Student: The site on this target, a bacterial polymerase beta nucleotidyltransferase domain-containing protein, mixes acidic and basic side chains with exposed leucines, tyrosines and a loop. How does a 91-residue minibinder match such varied chemistry?

The target sequence: MQNINLLPFSDDVVKKLDNLVSVIRSSVTDCCKIVLFGSYARAEYKASSDFDILVLTETVVPREIRGELYSFFEENNSDLVFYTTEAFNDSQALLVRRIKKEGVLLWKG

The starting binder: NIQEVKNQIKETKQLIEMVKPEEEDFIKQLISQTKEAKEKTKAGEYSEEEKKYAAQKIKDTKRQIIALKKELKRYIKDLEELQEELAELEQ

Tutor: Nothing here comes from an assay; all structures and effects on binding are predicted. The binder meets the site with two helices. Each candidate is compared with the reference, meaning the best design so far.

Student: Is the E85K candidate worse at binding the target than the starting binder?

Tutor: No, it is predicted to be better. Neither glutamate nor lysine at this position in the binder's second helix makes a lasting target contact, so contacts don't explain the gain. E85K becomes part of the reference.

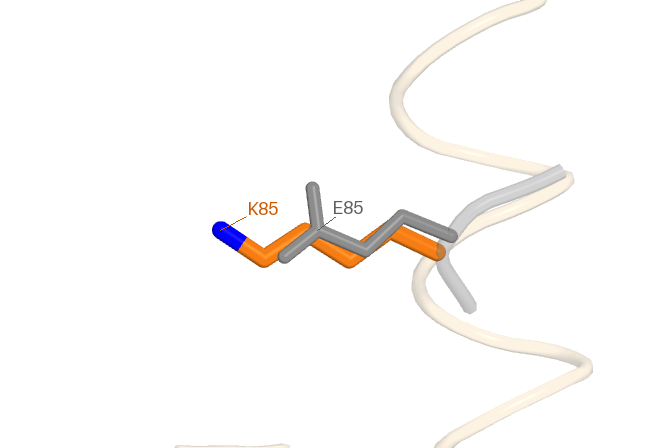
E85K, with the old side chain gray and the new one orange; target residues, blue in close-ups, are too distant to appear here. These views use one predicted model apiece and draw its polar contacts as dashes; a bond that most other predictions lack is treated as absent in the text.

Student: Does Q8N weaken or strengthen the binder's grip?

Tutor: It greatly weakens the predicted grip. Q8, in the binder's first helix, rests against target Q92 and hydrogen-bonds to its backbone. With asparagine, no reliable binding pose emerges. The amide is the same but sits on a side chain one carbon shorter, so it may fail to reach. Q8 stays.

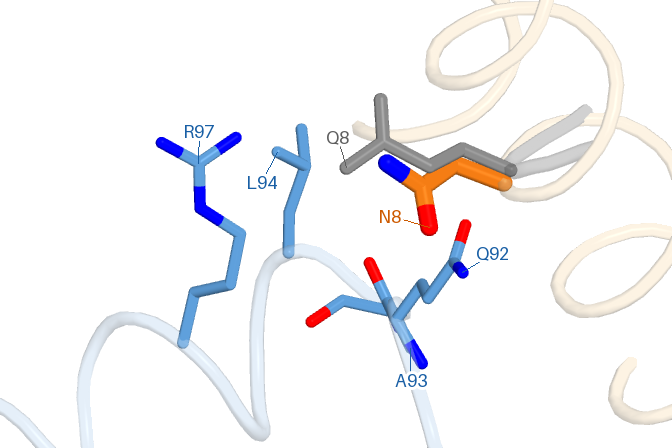
Q8N laid onto the earlier pose, with target Q92, A93, L94 and R97.

Student: Tell me plainly whether Q56K helps or harms binding.

Tutor: It helps, in the prediction, and is carried forward. Neither side chain at this second-helix position touches the target consistently. Extra positive charge might suit the target's acidic residues at a distance, but no direct contact accounts for the result.

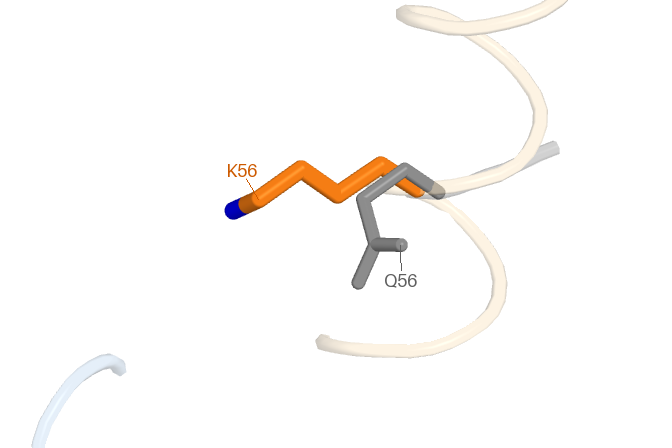
Q56K, with no target residue near enough to draw.

Student: Claim: the K70Y candidate and the reference bind about equally. True or false?

Tutor: False; the candidate is predicted to bind far worse. K70, in the binder's second helix, forms salt bridges with target D50, E74 and D79. Tyrosine hydrogen-bonds to D79 and leans on the target's own Y70, but brings no positive charge to that acidic cluster, which is probably the trouble. The pose shifts, and binder E11 loses its bonds to target S91 and Q92. The lysine stays.

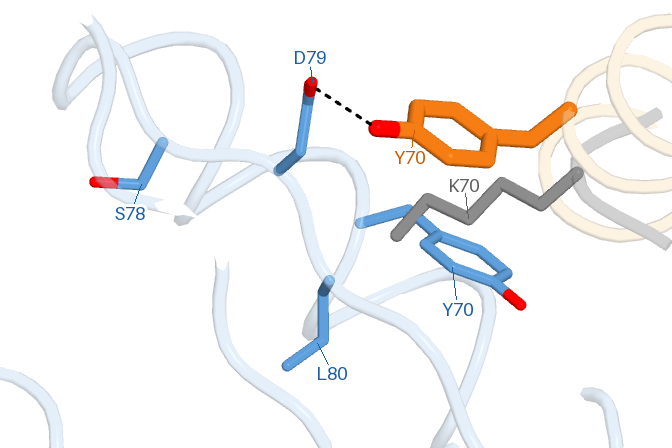
K70Y, with the old binder laid onto the new pose beside target Y70, S78, D79 and L80.

Student: After the E11D mutation, does binding go down?

Tutor: Yes, computed binding goes down. From the first helix, binder E11 hydrogen-bonds to target S91 and the backbone of Q92 and A93. Aspartate lies against Q92 and A93 but keeps only the Q92 bond, and binder Q8 loses its own backbone bond. New packing appears elsewhere, yet the shorter acid seems to fit this loop less well. E11 is retained.

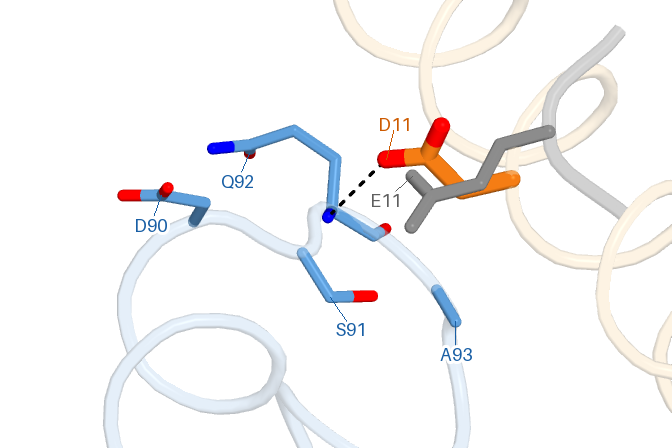
E11D beside target D90, S91, Q92 and A93.

Student: Will I66L let the binder engage the target more strongly?

Tutor: No, it is expected to bind about as strongly. Isoleucine and leucine at this second-helix position both rest against target E74, so the change in branching seems to matter little. The reference keeps I66.

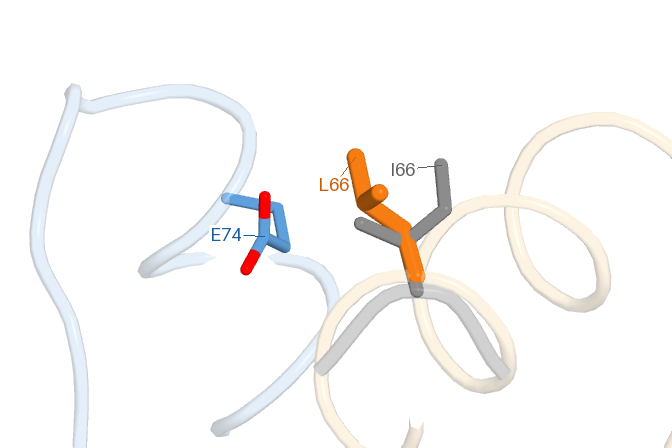
I66L next to target E74.

Student: Is the R63S+Q64Y candidate worse at binding than the reference?

Tutor: No, it is predicted to be far better, and both second-helix mutations are kept. Binder R63 lies across target S71, E74 and E75, forming a salt bridge with E75. Serine instead touches target Y70 and S71 and hydrogen-bonds to E74. Binder Q64 contacts only target G67, whereas tyrosine spreads over target R63, R66, G67 and Y70 and hydrogen-bonds to R66. Glycine has no side chain, so G67 plausibly leaves room for a ring.

Elsewhere, binder K56 gains a salt bridge with target E68, while binder K70 loses one with target E74. This comparison alone cannot divide the credit between the mutations.

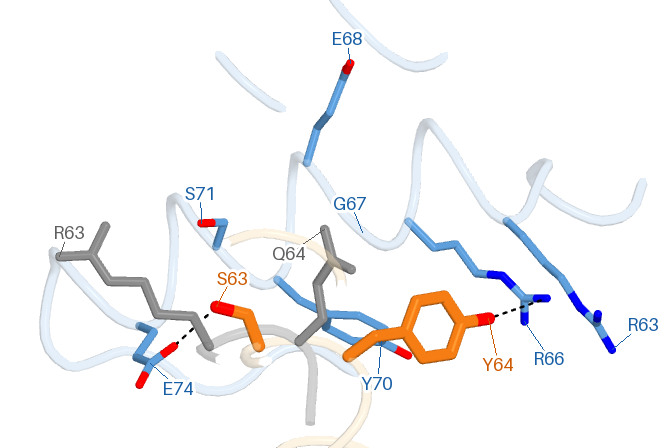
R63S+Q64Y with target R63, R66, G67, Y70, S71 and E74.

Student: Does D78F strengthen or weaken the hold on the target?

Tutor: It sharply weakens the modelled hold. D78, in the binder's second helix, sits against target L94 and pairs with the charge of R98. Phenylalanine might look suited to a leucine neighbour, but the candidate cannot be placed with confidence. Lost charge pairing or added bulk could be responsible. D78 remains.

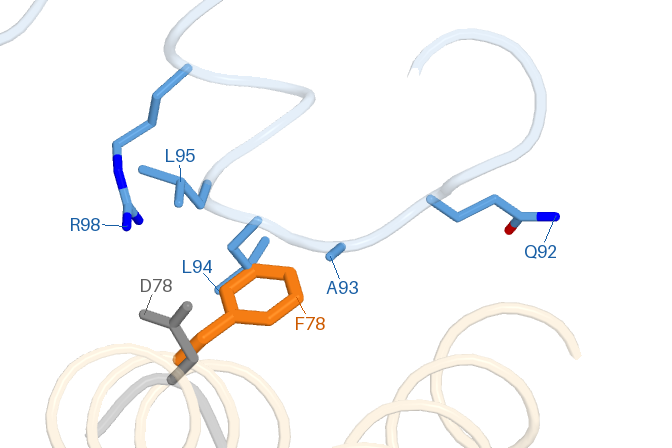
D78F laid onto the earlier pose, near target L94, L95 and R98.

Student: Put plainly, does Q8W help or harm binding?

Tutor: It harms predicted binding badly and is dropped. Glutamine's backbone bond to target Q92 gives way to a complex with no dependable pose. Since both smaller asparagine and larger tryptophan fail, the position appears to need glutamine's combination of reach and hydrogen bonding.

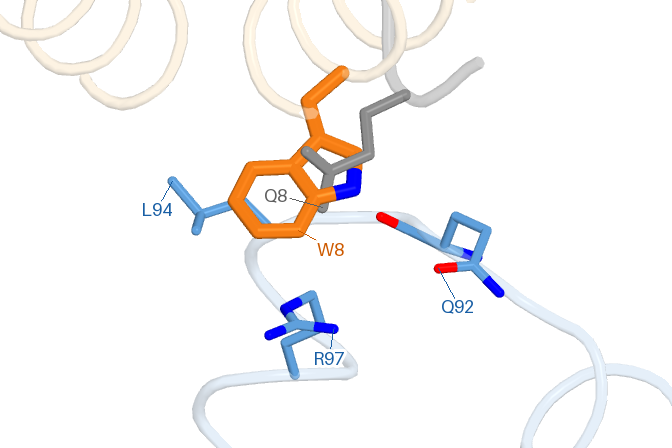
Q8W with target Q92, L94 and R97.

Student: True or false: the Y64H candidate and the reference bind about equally?

Tutor: True, about equally in the prediction. Histidine covers the same target residues, R63, R66, G67 and Y70, and also hydrogen-bonds to R66, suggesting that either flat, polar ring fits. Binder E22 loses its salt bridge to target R63 without evident cost. The reference keeps Y64.

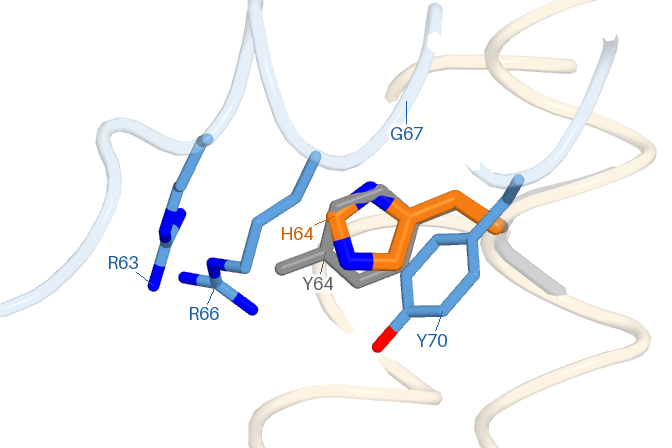
Y64H with target R63, R66, G67 and Y70.

Student: Does binding fall after the F26M mutation?

Tutor: No, predicted binding rises instead. F26, in the binder's first helix, presses against target R63, while methionine only grazes it. Less contact doesn't explain an improvement, so the cause is unclear. M26 joins the reference.

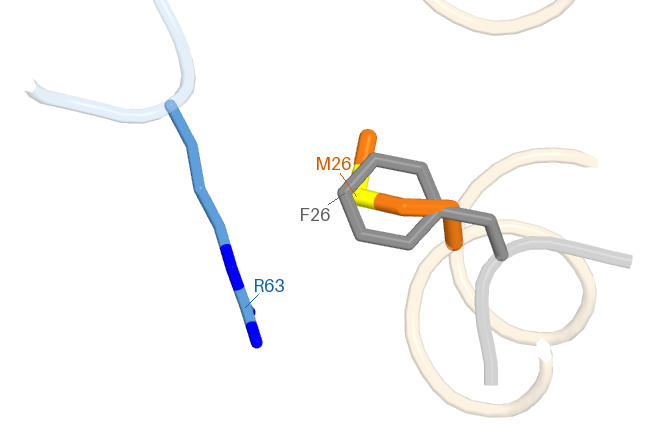
F26M beside target R63.

Student: Will E22Q make the binder hold on more strongly?

Tutor: No, far less strongly, by the prediction. E22, in the binder's first helix, forms salt bridges with target R63 and R66. Glutamine is similar in size but neutral. The pose moves, leaving it just brushing target Y70, V81 and F82, and binder Y64 loses its hydrogen bond to target R66. The negative charge probably helps position the binder against those arginines. E22 stays.

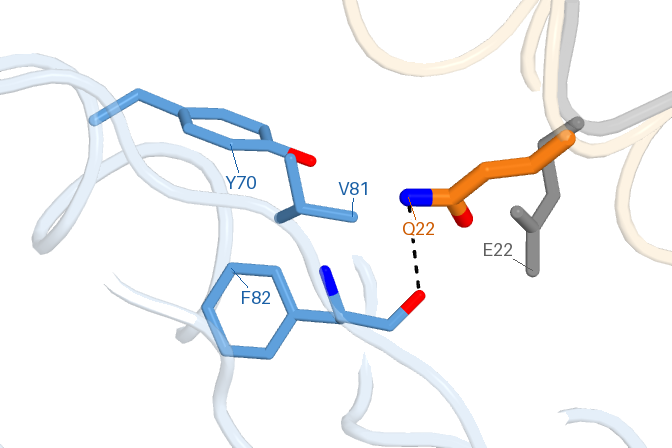
E22Q, with the old binder laid onto the new pose near target Y70, V81 and F82.

Student: Is the I76K candidate a worse binder than the reference?

Tutor: No, it is predicted to be equivalent. Neither residue at this second-helix position keeps up any contact with the target. Binder M26 settles against target R63, to no clear benefit, and the mutation is not adopted.

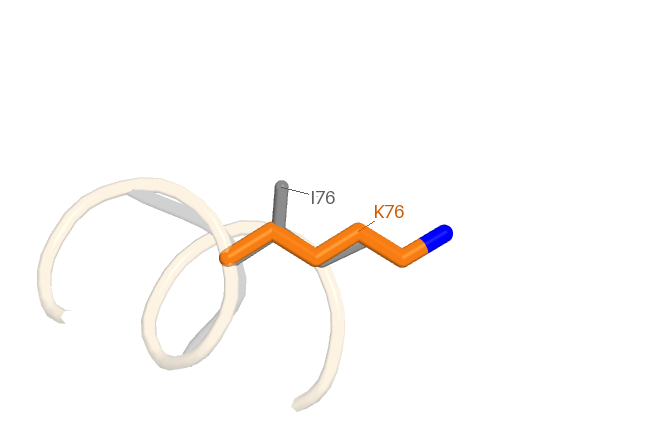
I76K, with no target residue close enough to show.

Student: Does N1G loosen or tighten the grip?

Tutor: Neither; the computed grip is essentially unchanged. This is the loop residue at the binder's amino terminus, where neither asparagine nor glycine engages the target steadily. N1 remains.

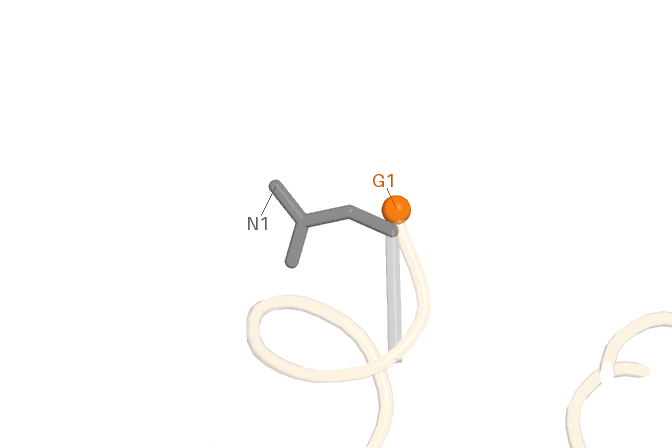
N1G, with no target residue within drawing range.

Student: Tell me whether I66K helps or harms binding.

Tutor: Neither, really, in the prediction. Binder I66 now only skims target E74, and lysine makes a salt bridge there. However, binder K59 stops packing against target E75, and binder Y64 loses its hydrogen bond to target R66. The gain and losses may cancel, or this position may simply matter little, as I66L also suggests. The reference is unchanged.

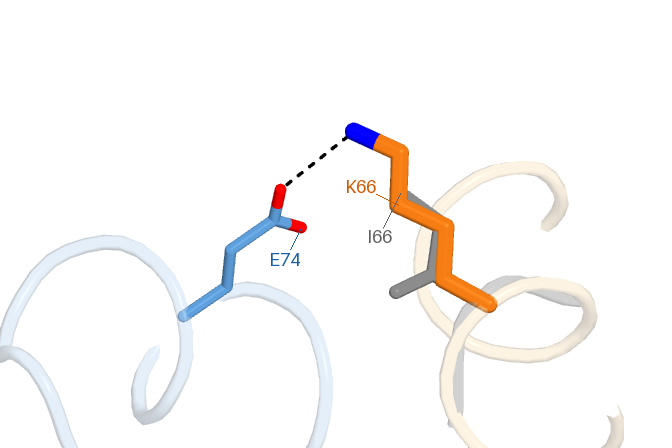
I66K next to target E74.

Student: Claim: the Y64Q candidate binds about as well as the reference. True or false?

Tutor: False; it is predicted to bind worse, so Y64 stays. Glutamine hydrogen-bonds to the backbone of target G67 and touches G67 and Y70, but gives up the ring's contacts with target R63 and R66. Because binder S63 is still present, this reversal isolates a contribution from the tyrosine. Together with Y64H, it suggests that a ring's broad coverage is what counts.

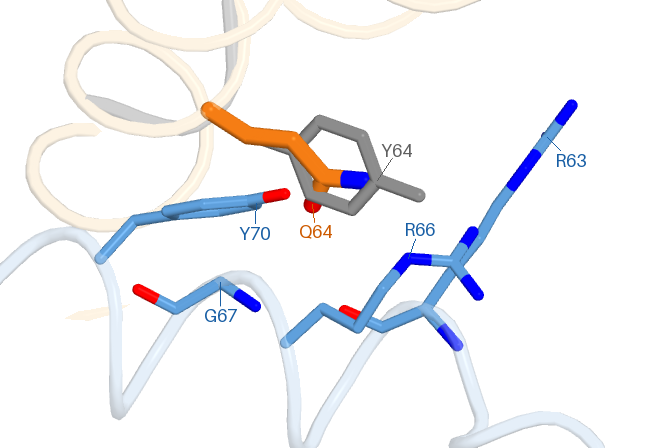
Y64Q with target R63, R66, G67 and Y70.

Student: Which design comes out best overall?

Tutor: The one carrying F26M+Q56K+R63S+Q64Y+E85K. It is predicted to bind far better than the start, with a confidently modelled interface.

Its sequence: NIQEVKNQIKETKQLIEMVKPEEEDMIKQLISQTKEAKEKTKAGEYSEEEKKYAAKKIKDTKSYIIALKKELKRYIKDLEELQEKLAELEQ

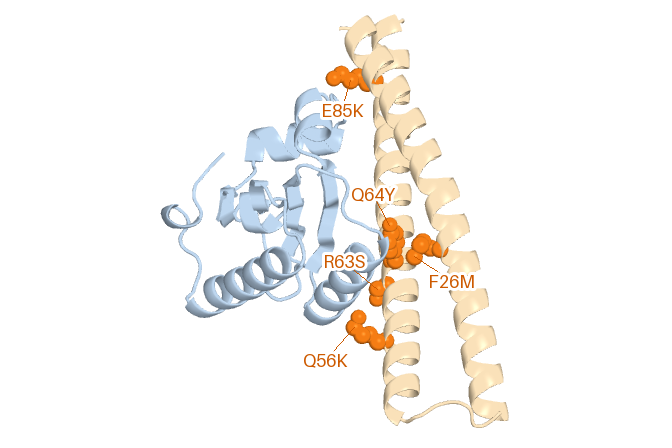
The whole final complex, with the target pale blue, the binder pale orange and the side chains that differ from the start as orange spheres.

Student: What does this target want from a binder?

Tutor: The predictions favor charges matched patch by patch. That means an acid at binder position 22 for target R63 and R66, lysine at binder 70 for the acidic area around target D79, and aspartate at binder 78 beside target L94 and R98. At the target's S91 to A93 loop, they favor binder Q8 and E11, polar side chains long enough to reach the backbone. Over target G67, they favor a polar ring at binder 64, either tyrosine or histidine.

Binder M26, K56 and K85 are also favored, though for less clear reasons, while S63 has no separately established benefit. Binder positions 1, 66 and 76 tolerate the mutations tried. The predictions argue against shortening the side chains that bind the loop, putting tryptophan at 8, neutralizing 22, trading the charges at 70 or 78 for aromatic rings, and returning 64 to glutamine.